The target was a KTSC domain-containing protein from Candidatus Thermoplasmatota.

Target sequence: MKNTHEHIWVWVQDSLLYKAVYRLKDCSFIVYNDQDEVILRYTGVTPEQLEQLQRMFVRIGAKQLPNQAAPFTYL

Starting nanobody, numbered sequentially: QWQLVESGGGLVQAGGSLRLSCTASGFIFMFYSFGWYRQTAGNEREWVAFINFLGNTNYADSVKGRFTISRDNAKNTVYLQMNSLKPEDTAVYYCAAVAEIGVPKNAEDMSYWGQGTPVTVSS

Nothing was measured in a lab: a model predicted every structure and judged every effect from the computed interface.

The first candidate carried S33F in the binder's CDR1, where the small Ser33 had only grazed target Tyr42. The substitution was predicted to diminish binding greatly, so the starting design remained the reference, the best design so far. The model could not place this candidate reliably, perhaps because there was too little room for a phenyl ring.

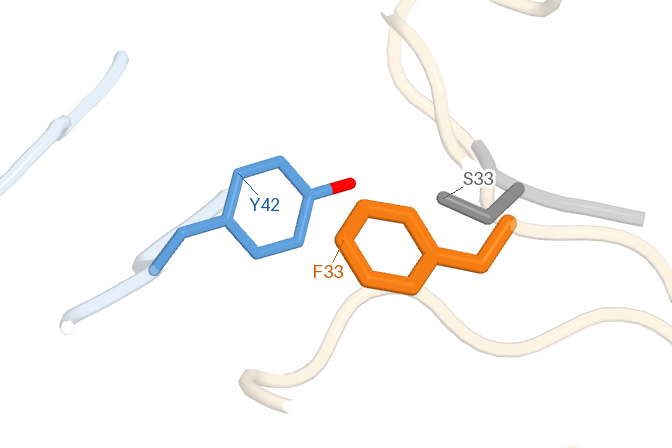
S33F is shown with the old side chain in gray, the new one in orange and target Tyr42 in blue. In every panel, a dashed line is a polar contact in that particular model; the discussion ignores those that don't recur across predictions.

The next candidate combined L54Q in CDR2 with I101L in CDR3. Leu54 had rested against Gln49, Gln52 and Leu53 of a target helix, while Ile101 had brushed target Thr43, Gly44, Val45 and Gln49. Predicted binding was reduced. No dependable complex emerged, and this candidate alone could not show which substitution was responsible.

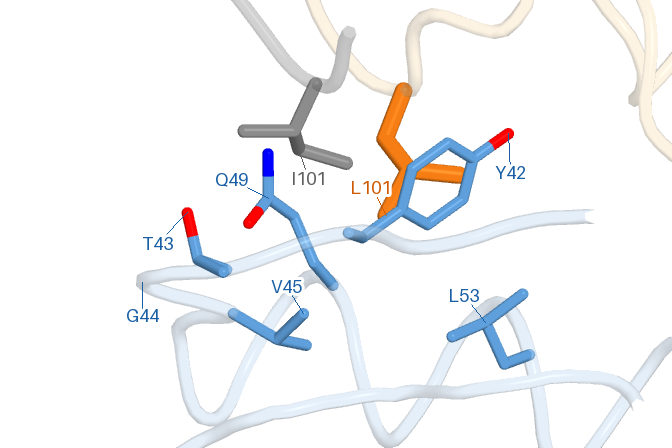
I101L is shown with target Tyr42 through Val45, Gln49 and Leu53.

I101L was then tried alone, replacing the same loosely engaged isoleucine. This was predicted to boost binding, and the candidate became the reference. Leu101 settled against target Tyr42, Gly44 and Val45, and binder Leu54 gained a backbone hydrogen bond to target Gln52. Leucine branches farther from the backbone than isoleucine, which probably suited this surface. The result also implicated L54Q in the previous loss.

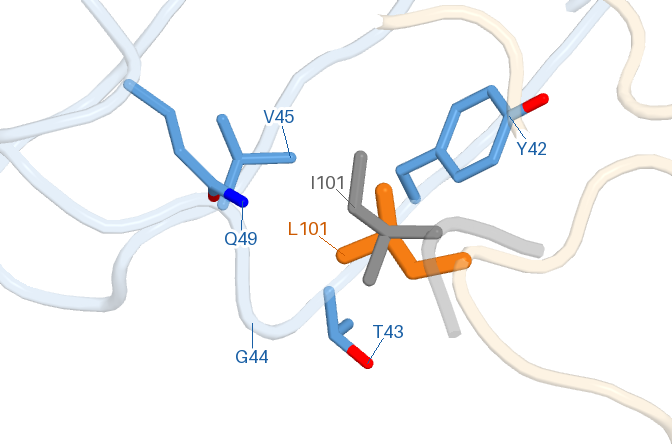
I101L appears beside target Tyr42 through Val45 and Gln49.

L101V shortened the side chain that now met target Tyr42, Gly44 and Val45. The candidate was expected to be a weaker binder. Val101 kept Tyr42 and Val45 but lost Gly44, and binder Leu54 lost its backbone hydrogen bond. Valine, though also hydrophobic, apparently lacked leucine's reach.

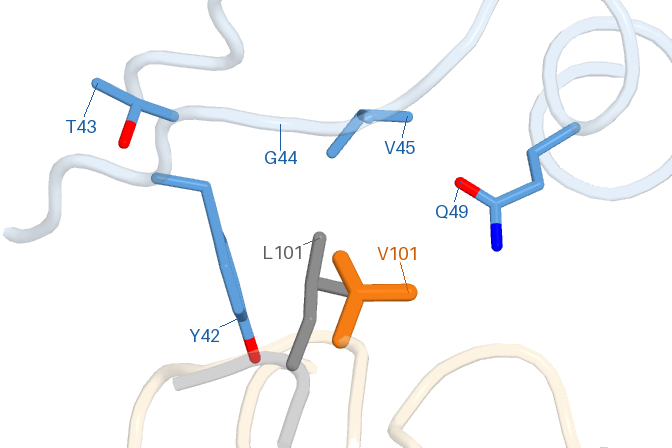
L101V is drawn with target Tyr42 through Val45 and Gln49.

Another candidate paired I28L in CDR1 with V103P in CDR3. In the reference, Ile28 lay against target Tyr18, and Val103 had no lasting contact with the target. Predicted binding was improved, and both substitutions joined I101L in the new reference. Leu28 retained Tyr18 and also reached target Ile39 and Leu40. That broader hydrophobic contact may have helped, as may a loop stiffened by proline, but neither substitution was tested alone.

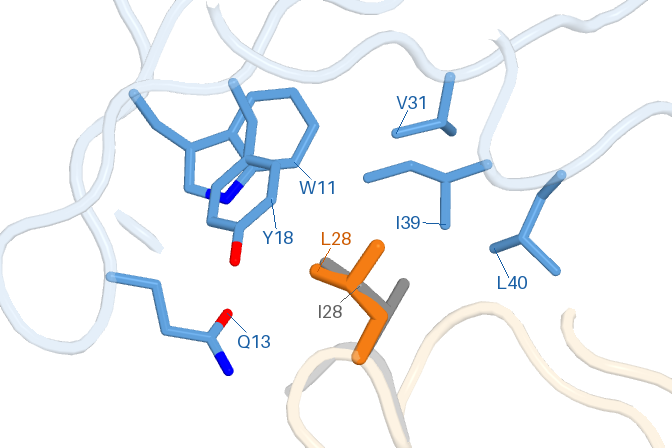
I28L is shown among target residues including Tyr18, Ile39 and Leu40.

L54Q and N56E were combined in CDR2. Leu54 had leaned on target Gln49, Gln52 and Leu53, while Asn56 had skimmed the two glutamines. By the model, this candidate was far less likely to bind. Gln54 formed hydrogen bonds to Gln49 but lost Leu53, Glu56 only brushed Gln49, and binder Ser33 gained a backbone hydrogen bond to target Tyr42. The new bonds may not have repaid the lost hydrophobic contact, although the added charge could also have hurt.

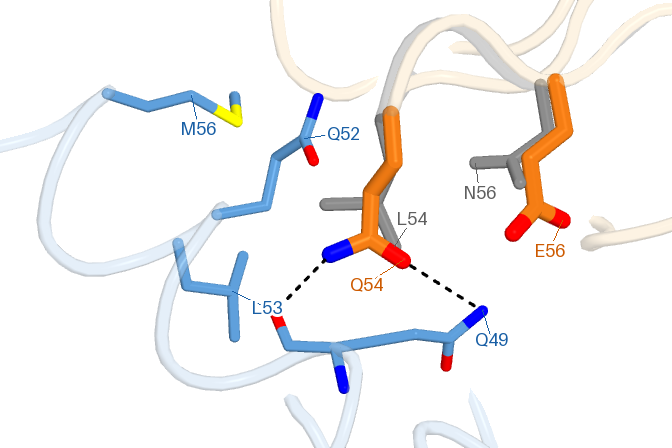
L54Q and N56E appear with target Gln49, Gln52, Leu53 and Met56.

F31M and L54W came next. Binder Phe31 had nestled among target Trp11, Phe29, Leu40, Met56 and Phe57, and Leu54 had lain along the target helix. Predicted binding was sharply reduced. Met31 lost Leu40, Trp54 kept the helix contacts but lost the backbone hydrogen bond to Gln52, and binder Leu101 came away from target Gly44. Methionine may have filled the pocket less well, or tryptophan may have been too bulky; the two effects could not be separated.

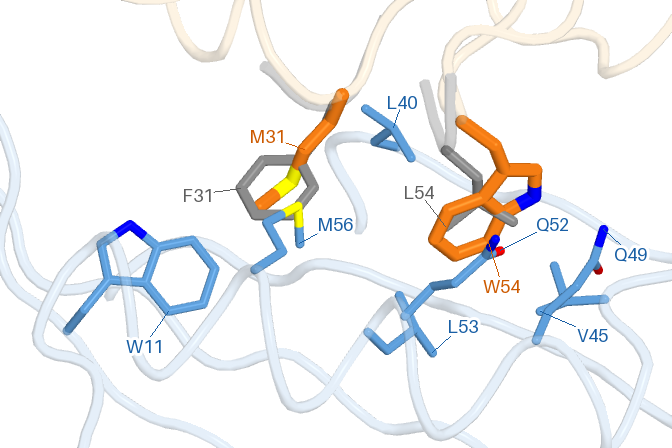
F31M and L54W are drawn with target residues including Trp11, Leu40, Gln52 and Leu53.

E100S removed a negative charge from CDR3, where Glu100 had made only glancing contact with target Tyr42. The substitution was predicted to diminish binding. Ser100 touched Tyr42 just as lightly, while binder Leu28 lost target Ile39. The contacts at position 100 offered no explanation.

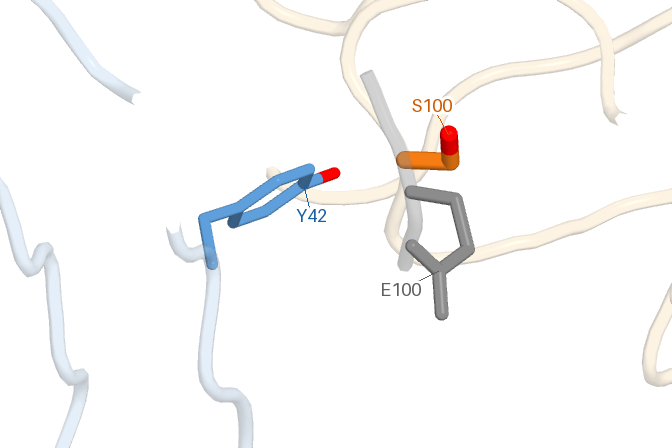
E100S is shown beside target Tyr42.

L54N put a polar amide in place of the leucine lying against target Gln49, Gln52 and Leu53. A much weaker binder was expected. Asn54 kept only Gln52, without the backbone hydrogen bond. Binder Phe53 lost target Phe29, binder Ala99 lost target Tyr42, and binder Leu101 traded target Gly44 for Gln49. These scattered changes suggested that leucine's hydrophobic fit helped seat the neighboring parts of the interface too.

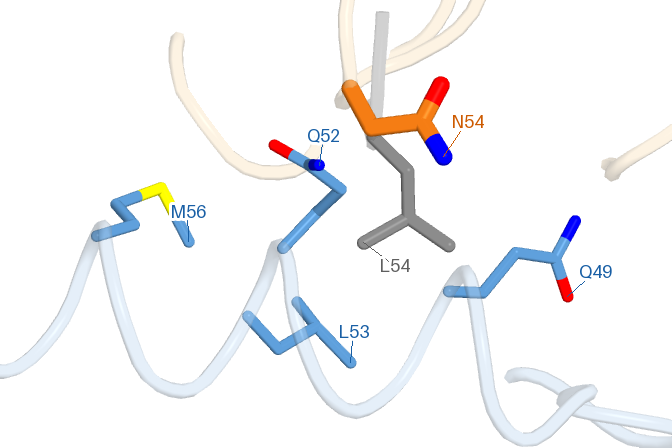
L54N appears with target Gln49, Gln52, Leu53 and Met56.

E100I placed a branched hydrophobic side chain where the glutamate had skimmed target Tyr42. The model rated this candidate less likely to bind. Ile100 made the same faint contact, again leaving the loss unexplained. Since both serine and isoleucine fell short, glutamate may have contributed through its charge or its influence on loop shape.

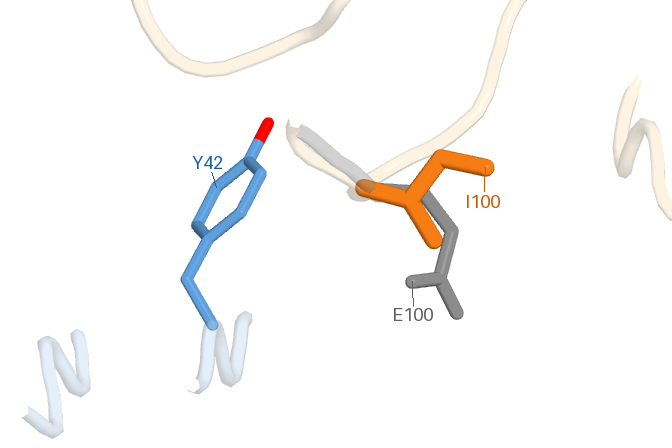
E100I is drawn next to target Tyr42.

Y32K and S33L changed adjacent CDR1 residues: Tyr32 had rested on target Leu40, and Ser33 had grazed target Tyr42. Together they were predicted to diminish binding severely. The model found no convincing arrangement for the complex. Placing a charge near Leu40 and crowding position 33 were both plausible causes.

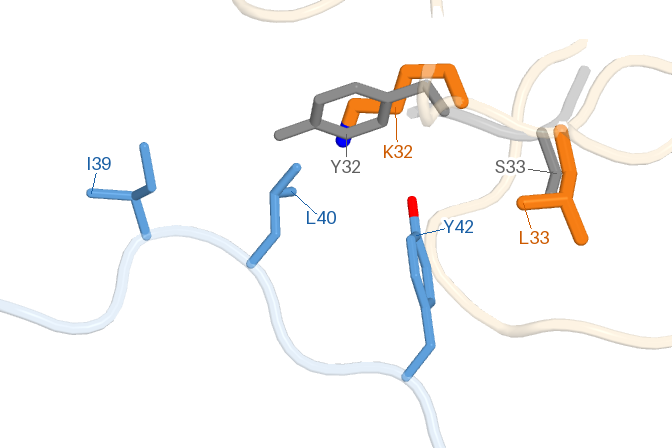
Y32K and S33L are shown with target Ile39, Leu40 and Tyr42.

F31Y added a hydroxyl to the binder ring surrounded by target Trp11, Phe29, Leu40, Met56 and Phe57. Predicted binding was greatly reduced. Tyr31 preserved the backbone hydrogen bond to target Tyr42 and most of those neighbors, but lost Phe29. Burying a hydroxyl without a partner is costly, which may be why so conservative a substitution fared so poorly in this hydrophobic pocket.

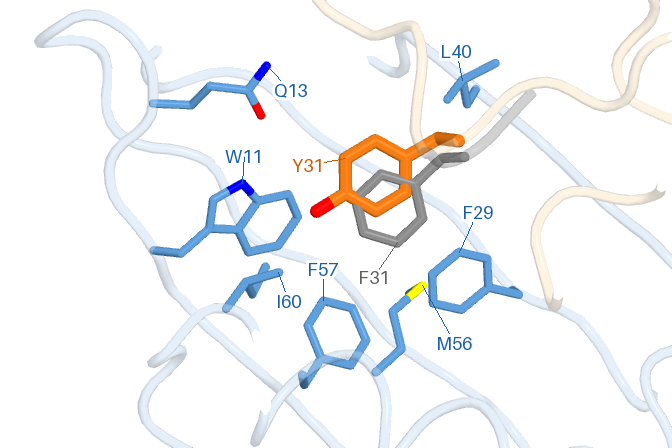
F31Y appears among target residues including Trp11, Phe29, Leu40, Met56 and Phe57.

A99K introduced a long, positively charged side chain in CDR3, where Ala99 had sat against target Tyr42. This candidate was expected to be a weaker binder. Lys99 kept Tyr42 and added target Leu40, but the cost of bringing a charge to that largely nonpolar surface probably outweighed the extra contact.

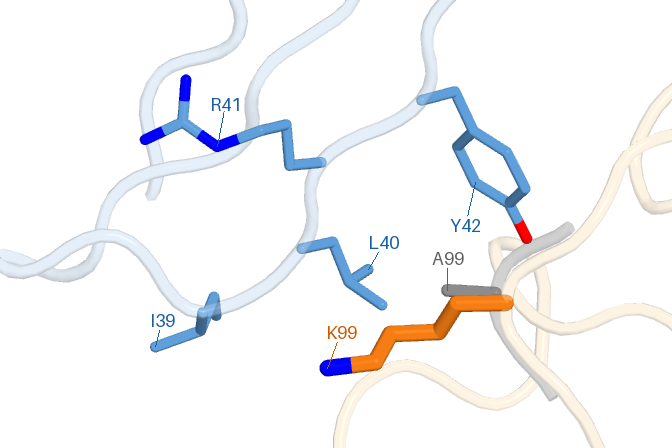
A99K is drawn with target Ile39, Leu40, Arg41 and Tyr42.

F31K was paired with L101M. Phe31 had occupied the target's hydrophobic pocket, and Leu101 had met target Tyr42, Gly44 and Val45. The candidate was much less likely to bind, by the model. Its position on the target was too uncertain to read contacts from. A charge in the pocket seemed the likelier cause, though L101M was never tried separately.

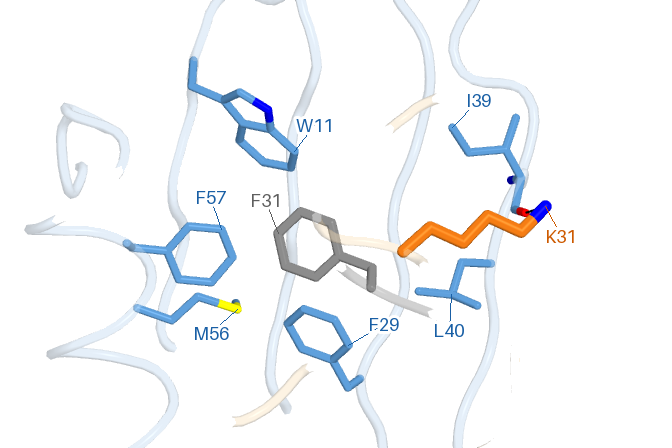
F31K is shown with target Trp11, Phe29, Ile39, Leu40, Met56 and Phe57.

S33M put a long, flexible side chain where the serine had lightly touched target Tyr42. Predicted binding was reduced by a wide margin. Met33 engaged Tyr42 no more closely, while binder Met30 lost target Met56 and binder Ala99 lost Tyr42. As with phenylalanine and leucine here, added bulk may have disturbed the surrounding fit.

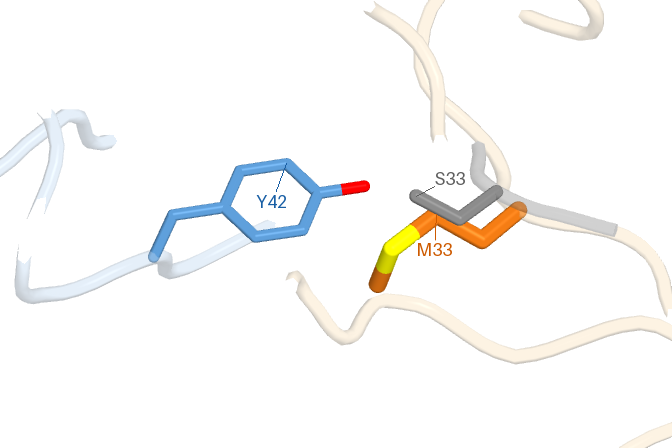
S33M appears beside target Tyr42.

L101W brought a large aromatic ring to the spot where leucine had contacted target Tyr42, Gly44 and Val45. It was predicted to diminish binding greatly. Trp101 met Val45 and Gln49 instead. Binder Phe53 lost target Phe29, and binder Leu54 lost both its Gln49 contact and its hydrogen bond to Gln52. The ring was probably too large to fit without displacing CDR2.

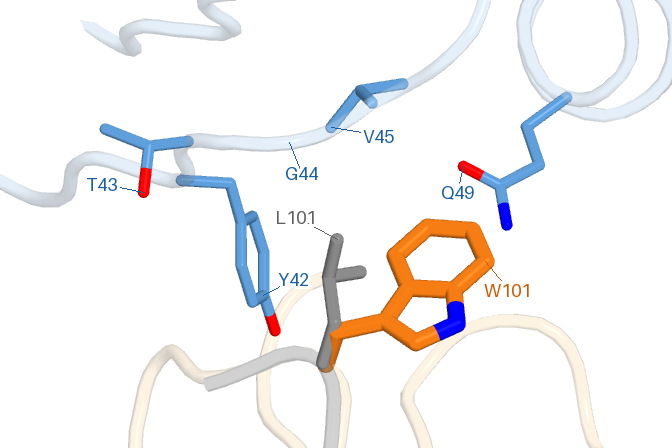
L101W is drawn with target Tyr42 through Val45 and Gln49.

The best design overall carried I28L, I101L and V103P. It was expected to be a much stronger binder than the starting nanobody, and the model was moderately confident in its interface.

Final sequence: QWQLVESGGGLVQAGGSLRLSCTASGFLFMFYSFGWYRQTAGNEREWVAFINFLGNTNYADSVKGRFTISRDNAKNTVYLQMNSLKPEDTAVYYCAAVAELGPPKNAEDMSYWGQGTPVTVSS

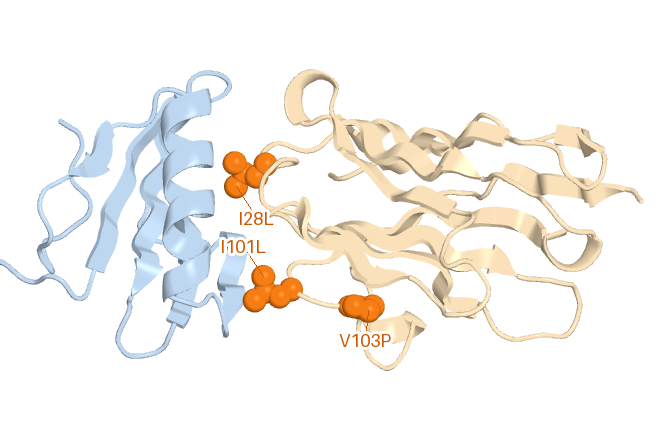
The whole final complex is shown with the target in pale blue, the binder in pale orange and the I28L, I101L and V103P side chains as orange spheres.

For this target, the predictions favored a closely fitted hydrophobic surface. At its center, binder Phe31 sat among target Trp11, Phe29, Leu40, Met56 and Phe57 and made a backbone hydrogen bond to Tyr42. Leucine was preferred at binder position 54, against target Gln49, Gln52 and Leu53, and at position 101, against target Tyr42, Gly44 and Val45. Binder Leu28 spanned target Tyr18, Ile39 and Leu40, although its benefit was seen only together with Pro103.

Other nonpolar and aromatic binder residues completed the surface. Phe53 met target Phe29, Tyr42, Leu53 and Met56; Met30 met target Met56 and Ile60; and Phe27 and Tyr32 met target Ile39 and Leu40, respectively. None of these was varied alone, so their best side chains remained an open question.

The predictions also favored keeping the binder's small Ser33 and Ala99, along with Glu100 despite its slight contact. They disfavored bulk at position 33, a hydroxyl in the pocket at 31, polar amides at 54, lysine at 99, and either the shorter valine or the much larger tryptophan at 101. Extra hydrogen bonds or contacts did not by themselves improve predicted binding; the shape and hydrophobic character of each side chain appeared to matter more.